A tryptophan on a strand near the C-terminus is the most distinctive residue of this site on BaeR, a transcriptional regulatory protein from Lachnospiraceae. The sequence used may be just one domain of the protein, and the binder was a nanobody. All structures here were modeled, so every effect on binding is a prediction rather than a measurement.

Target sequence: MVGKSECTVTPTEFRLLKILAENKGKLLTYDVLLEQLWDCNGQFVDKHTLAVNINRLRKKIEDAEHKYISNVYGMGYQWVG

Starting nanobody: QVQLVESGGGLVQAGGSLRLSCAASGYISSHYIMGWFRQAPGKEREGVAAMFWGNGKTLYADSVKGRFTISRDKGKNTVYLQMDSLKPEDTATYYCAAIDTGPGSTGEFQWGQGTQVTVSS

Folding the sequences together gives this model.
Amino acid sequence: MVGKSECTVTPTEFRLLKILAENKGKLLTYDVLLEQLWDCNGQFVDKHTLAVNINRLRKKIEDAEHKYISNVYGMGYQWVG
Amino acid sequence: QVQLVESGGGLVQAGGSLRLSCAASGYISSHYIMGWFRQAPGKEREGVAAMFWGNGKTLYADSVKGRFTISRDKGKNTVYLQMDSLKPEDTATYYCAAIDTGPGSTGEFQWGQGTQVTVSS
């Protein structure tokens, strides 16, 4: 195992990957993402927690040649890759 | 679109190993993400492992780290899941999944029929 092409992901990160990929090309707003990821637990989460999880996922799946997730200014996230 | 056919499930003792296979019919472009999900009775389906077909990058759920290995044979359009050090908690129906994220695709997951993995103590 070289480690460069293999990462572990949390349950939330895996859910983010699935949700973004299956809605490729569509803007998913902050509220939609928060509702789908944490709503069923009754646990309060905010856009900062979402951003942390997005950034962690990006570091695990993206590199200089492969960009998959785009931040849509002030609105949410989109799978572009 | 592709069709996915899984095989390799079965009954195994805790600590044992199984190897799942998933053959895809049709063209697998560099934009595909392929992987494995599992679902135990009464629980949500959860991701287990994924592979970005274009660059071979792999991802694993924390719960299977170091025990499961996703791999592929590009010539056979087949993805594998080697499952070692199996635990009763790994008991589930395992589903192969694929999604084409490329231009012109529908962006819908394609699912296999599922294969049962049962780990007895």

Numbering runs sequentially along each chain, without an antibody numbering scheme. At the start, the binder's Ile33, Phe52 and Thr101 lay against that tryptophan, Trp79. Binder residues 58 to 62 paired backbone to backbone with the target's N-terminal strand, while CDR3 covered helix residues Lys18, Ala21 and Glu22 and reached loop residue Lys24.

## Trial 1: K57S/L59F

K57S/L59F gave a large predicted loss against the starting design. In CDR2, Lys57 had rested on the target's Ser5 and Ile61, and Leu59 on its Val9 and Ile61. The variant could not be placed reliably, leaving no new contacts to read and no way to divide the blame.

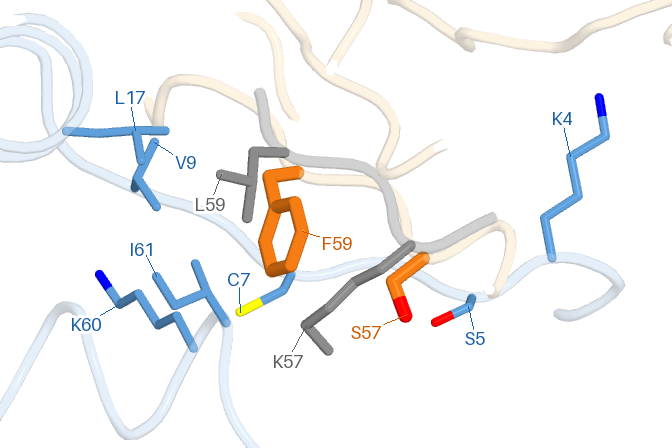
K57S/L59F near target Ser5, Val9 and Ile61, with old side chains gray, new ones orange and target residues blue. Dashes in these pictures mark polar contacts in a single prediction; the description keeps to bonds found in a majority of the models.

## Trial 2: S105N/F109L

Predicted binding was stronger with S105N/F109L, which became the running best. In CDR3, Asn105 kept a backbone hydrogen bond to the target's Lys24 but lacked serine's additional bond. Leu109 lay against the target's Lys18 and Glu22 as phenylalanine had, and binder Ala50 lost its packing on target Phe14. These contacts do not explain the gain, and neither edit can be credited alone.

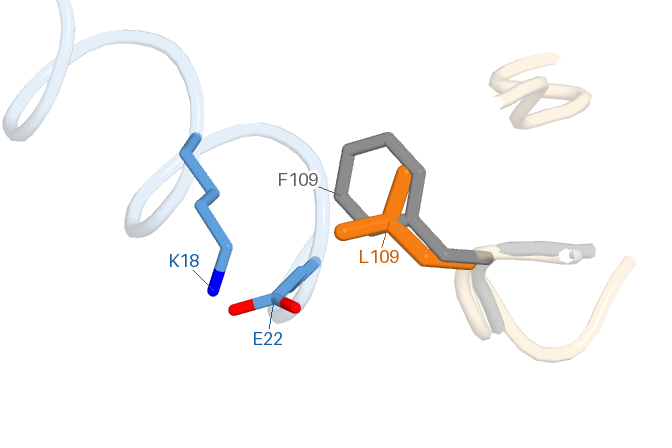
F109L beside target Lys18 and Glu22.

## Trial 3: I99R

I99R brought a large predicted loss and was dropped. Ile99 in CDR3 had sat against the target's Ala21 and Glu22, and with arginine no dependable complex emerged. A nearby glutamate might seem to invite a positive charge, but this spot probably suited a compact nonpolar side chain better.

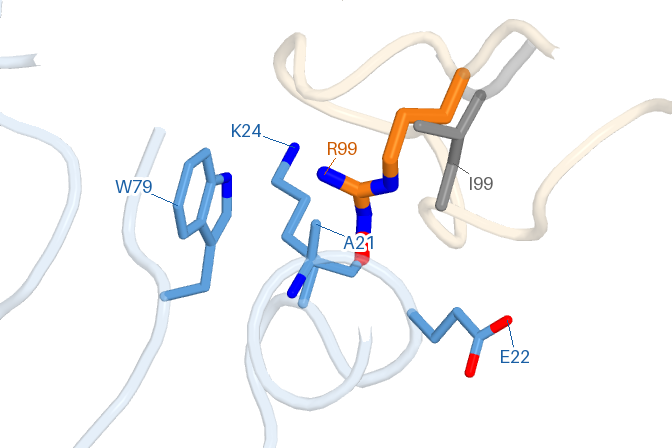
I99R with target Ala21, Glu22, Lys24 and Trp79.

## Trial 4: N55Y

N55Y produced a predicted gain and was carried forward. Asn55 in CDR2 had packed only against the target's His66. Tyrosine kept that contact, added the target's Tyr68, and hydrogen-bonded to its Asp63 and Ile61 backbone. The ring plausibly supplied packing surface while holding its hydroxyl within reach of polar partners. Nearby, binder Lys57 traded its packing on target Ile61 for Cys7 and a hydrogen bond to the Lys60 backbone.

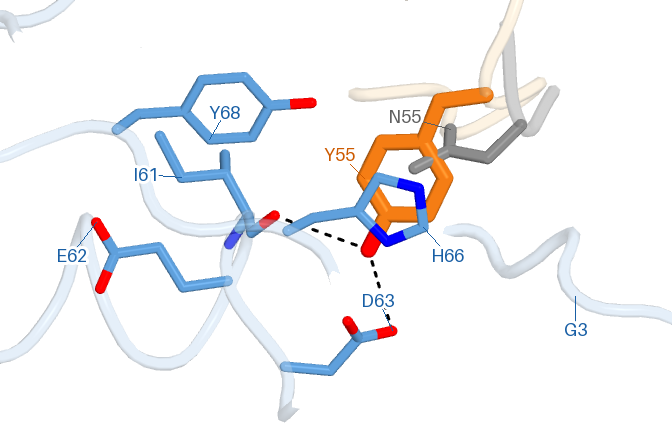
N55Y among target Ile61, Asp63, His66 and Tyr68.

## Trial 5: G104R

G104R left predicted binding essentially unchanged, so the running best stood. Gly104 in CDR3 had only grazed the target's Lys24, and arginine found no lasting partner, perhaps because it faced solvent. A hydrogen bond from binder Asp62 to target Thr8 disappeared without evident cost.

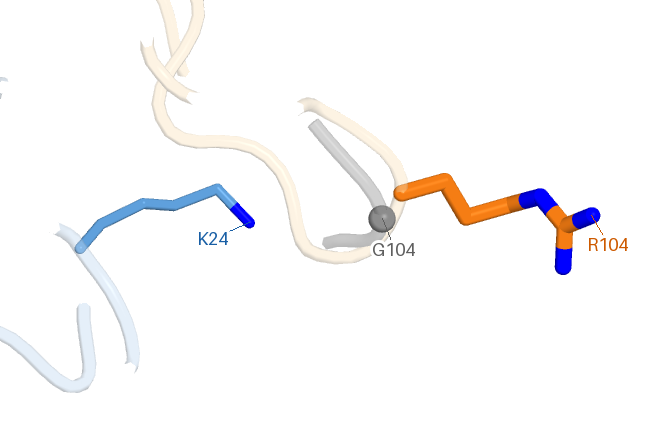
G104R near target Lys24.

## Trial 6: T58R/G107L

With T58R/G107L, predicted binding was stronger, and both edits entered the running best. Arg58 in CDR2 preserved the backbone pairing with the target's Ser5 and Cys7. It gave up threonine's extra bond to the Ser5 backbone but lay along the target's Glu6 and formed a salt bridge with it. Leu107 in CDR3, like the glycine before it, only skimmed the target around Glu22 and Lys24. The charge pair looked the likelier cause, though this trial could not separate the edits.

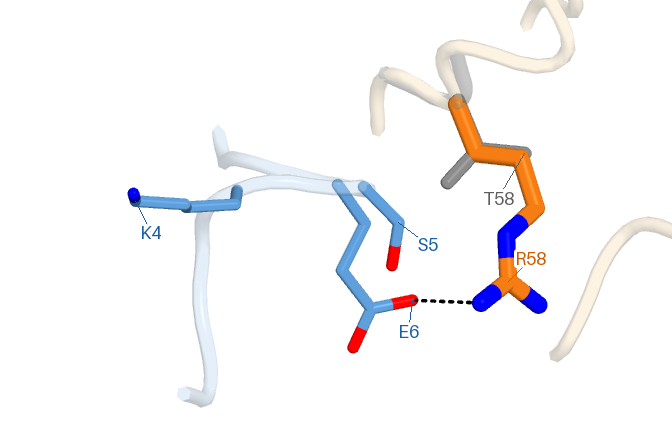
T58R beside target Lys4, Ser5 and Glu6.

## Trial 7: K57T

K57T caused a large predicted loss and was discarded. Lys57 had packed against the target's Ser5 and reached across to hydrogen-bond with its Lys60 backbone. Threonine did neither, bonding only to the target's Lys4 backbone. A short, β-branched side chain was probably unable to span the gap between the target's N-terminal segment and that helix.

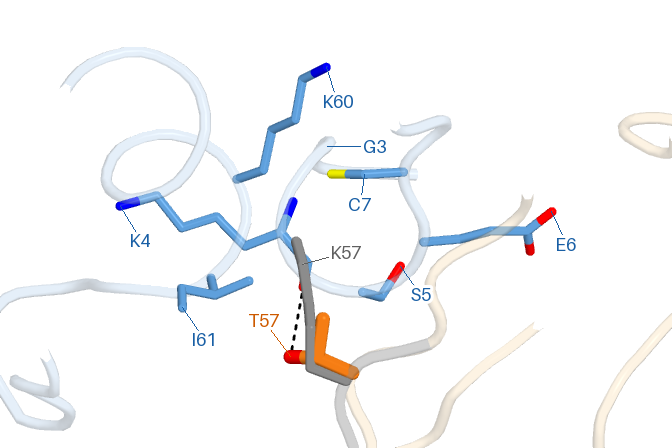
K57T with target Lys4, Ser5, Lys60 and Ile61.

## Trial 8: D100T/P103A

Predicted binding was much weaker after D100T/P103A, and neither edit was kept. Asp100 had hydrogen-bonded through its backbone to the target's Lys24, which Pro103 merely brushed. The variant had no trustworthy bound position. Removing a negative charge near lysine or loosening CDR3 by removing proline could each have contributed.

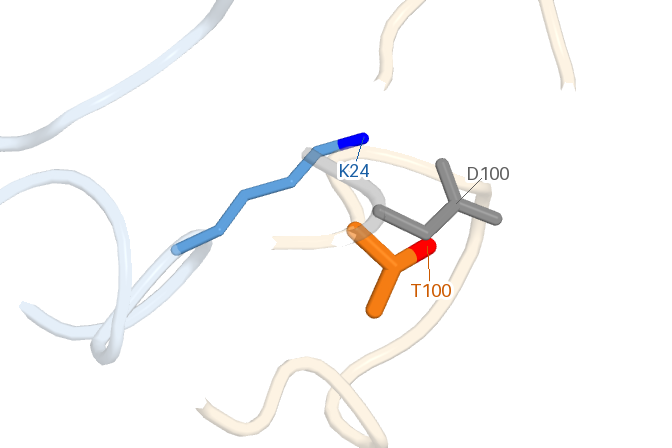
D100T near target Lys24.

## Trial 9: A50W/T101I

A50W/T101I also led to a large predicted loss, leaving the running best intact. Ala50 in CDR2 had been in marginal contact with the target's Phe14, and Thr101 in CDR3 had leaned on its Trp79. No reliable complex was obtained. Tryptophan may have been too bulky for an alanine's space, but the isoleucine could also have been responsible.

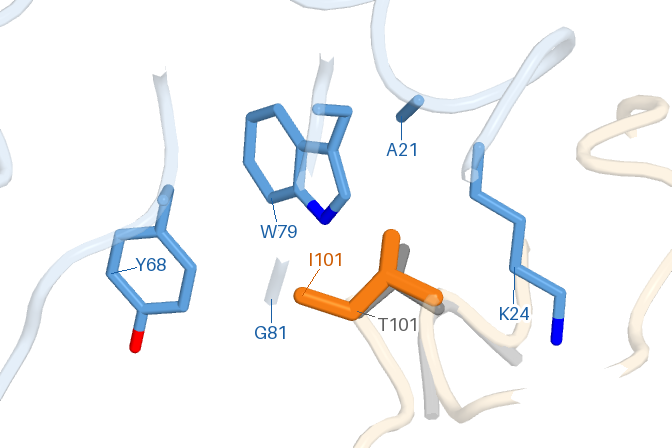
T101I, with the variant laid onto the earlier design's pose, near target Ala21, Tyr68 and Trp79.

## Trial 10: L59F

On its own, L59F made predicted binding much weaker and was rejected. Leu59 had nestled against the target's Val9 and Ile61. Phenylalanine still touched Ile61 but met Cys7 instead of Val9, and binder Phe52 lost its own contact with Ile61. The larger, rigid ring seemingly disturbed a close-fitting hydrophobic cluster, which may also have contributed to the loss in trial 1.

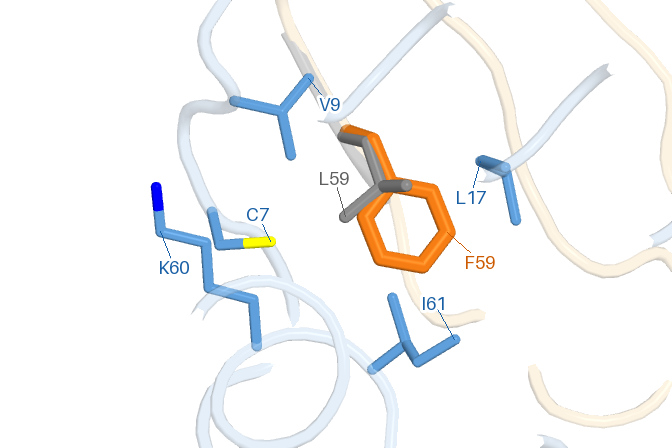
L59F among target Cys7, Val9, Leu17 and Ile61.

## Trial 11: Y55H/K57L

Y55H/K57L was about neutral for predicted binding and was not adopted. His55 lost tyrosine's bond to the target's Ile61 backbone, but hydrogen-bonded to its Tyr68 and packed against Met1 and His66. Leu57 lost lysine's bond to the target's Lys60 backbone while covering Ser5, Glu6 and Ile61. Binder Asp62 replaced Lys65 against target Thr8, and Lys65 formed a salt bridge with target Glu6.

Position 57 therefore did not need a charge in this pairing. Leucine's packing may have supplied what threonine could not, although the two edits might have offset each other.

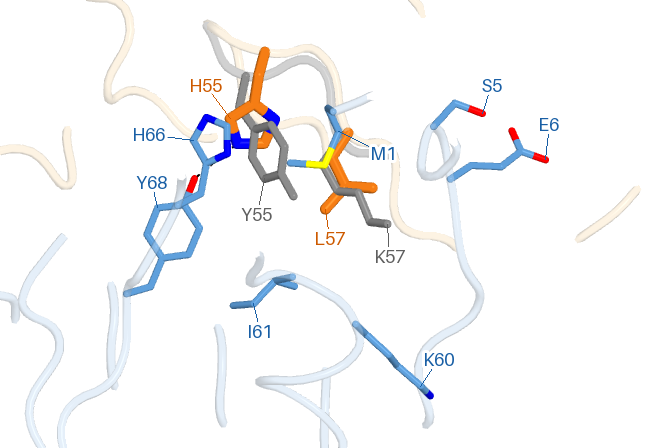
Y55H/K57L with target Met1, Ser5, Glu6, Ile61, His66 and Tyr68.

## Trial 12: Y55M

Y55M resulted in a predicted loss, so tyrosine stayed. Methionine still packed against the target's His66 and Tyr68, but the hydrogen bond to its Ile61 backbone was gone. Binder Lys57 picked up a contact with target Lys4. Nonpolar contact alone apparently could not replace a ring bearing a hydrogen-bonding group.

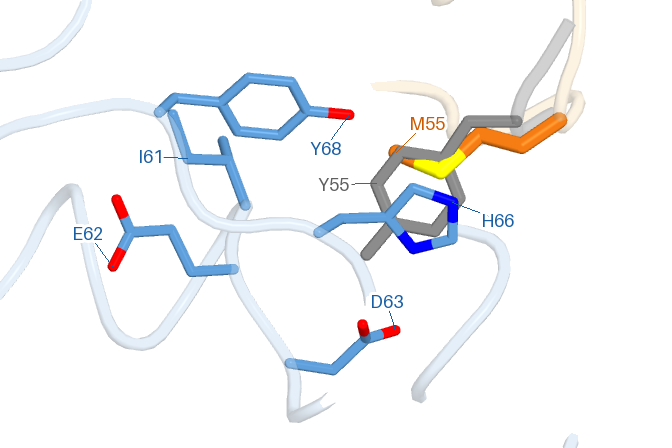
Y55M near target Ile61, His66 and Tyr68.

## Trial 13: R58T/I99R

A large predicted loss followed R58T/I99R, which was set aside. The edits removed the arginine that paired with the target's Glu6 and the isoleucine that covered its Ala21 and Glu22. The resulting complex was too uncertain to interpret. I99R had done the same alone, so it was probably enough to account for this result.

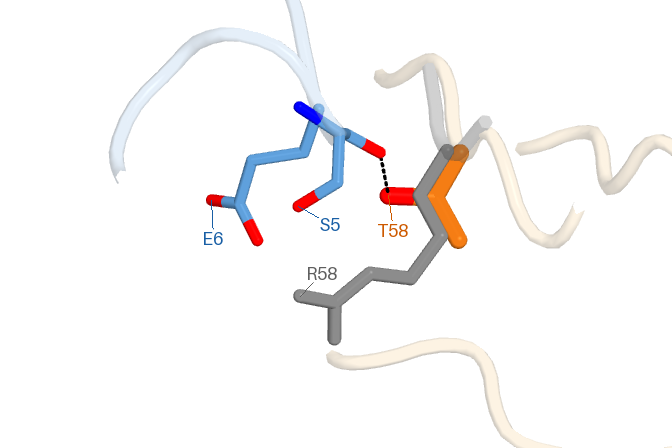
R58T beside target Ser5 and Glu6.

## Trial 14: Y55L

Predicted binding was weaker with Y55L, and the running best again kept tyrosine. Leucine touched only the target's His66, losing both the Tyr68 packing and the bond to the Ile61 backbone. Together with methionine and the original asparagine, it suggested that this position benefited from combining an aromatic ring with a polar group.

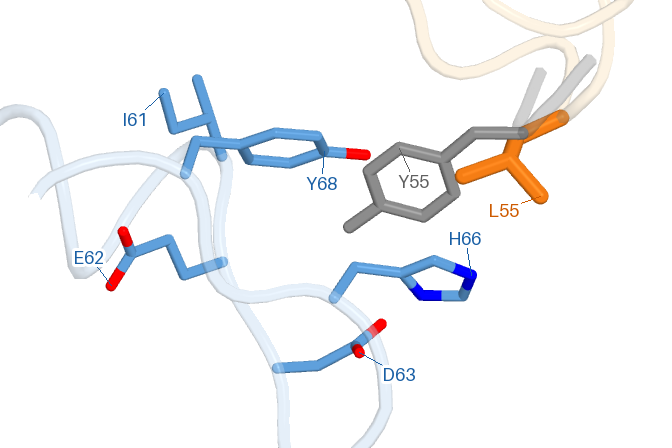
Y55L near target Ile61, His66 and Tyr68.

## Trial 15: R58T

Reverting with R58T alone gave a predicted loss, so arginine remained. Threonine maintained the backbone pairing with the target's Ser5 and Cys7, regained its bond to the Ser5 backbone and still touched Glu6, but the salt bridge was lost. Since binder Leu107 was present in both designs, this isolated a benefit of Arg58, most likely from its charge pairing.

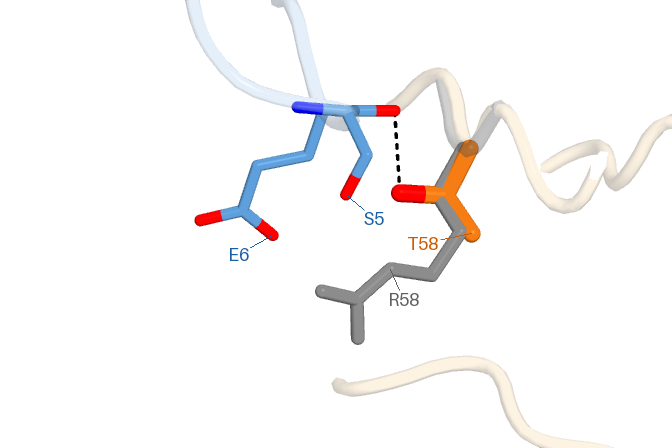
The reversion R58T at target Ser5 and Glu6.

## Trial 16: G102E

G102E yielded a predicted gain and joined the running best. Gly102 in CDR3 had made a backbone hydrogen bond to the target's Lys24, whereas glutamate hardly contacted that lysine. Its neighbors gained instead: binder Thr101 packed against target Ala21, and both Asn105 and the Leu107 backbone formed new hydrogen bonds to Lys24. No salt bridge appeared, so the benefit may have come from the loop settling differently.

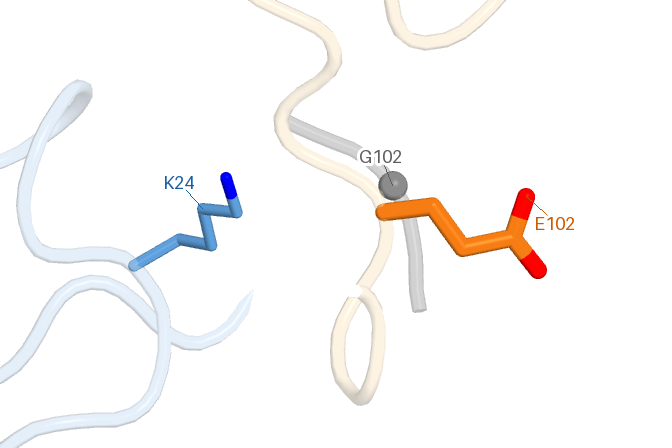
G102E near target Lys24.

## What the predictions favor

The overall best design carried N55Y/T58R/G102E/S105N/G107L/F109L. Its interface was modeled with confidence, and its predicted binding was much stronger than that of the starting nanobody.

Final nanobody: QVQLVESGGGLVQAGGSLRLSCAASGYISSHYIMGWFRQAPGKEREGVAAMFWGYGKRLYADSVKGRFTISRDKGKNTVYLQMDSLKPEDTATYYCAAIDTEPGNTLELQWGQGTQVTVSS

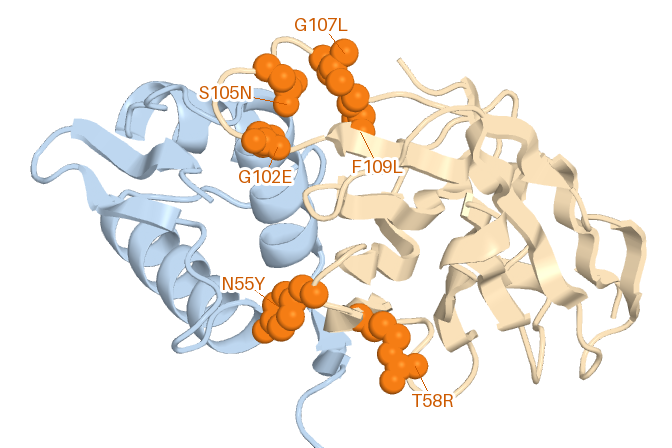
The whole final complex, with the target pale blue, the binder pale orange and the side chains that differ from the start as orange spheres.

Along the target's N-terminal strand, the predictions favored backbone pairing by binder residues 58, 60 and 62, with arginine at 58 to meet Glu6. Beside it, they favored leucine at 59 against the target's Val9 and Ile61. Position 57 needed enough reach to contact both the target's Ser5 and the Lys60–Ile61 helix end, as lysine did, and as leucine did alongside His55. At 55, tyrosine did best among the single edits, combining packing on the target's His66 and Tyr68 with hydrogen bonds.

On the helical side, the models favored isoleucine at 99 over the target's Ala21 and Glu22, and a CDR3 containing Glu102 that offered several hydrogen bonds to its Lys24. Binder Ile33, Phe52 and Thr101 covered target Trp79, and Glu44 paired with target Arg15, though none of these four was tested alone.

The predictions argued against phenylalanine at 59, threonine at 57 or 58, methionine or leucine at 55, and arginine at 99. D100T/P103A and A50W/T101I were disfavored as pairs, with the individual culprits unknown.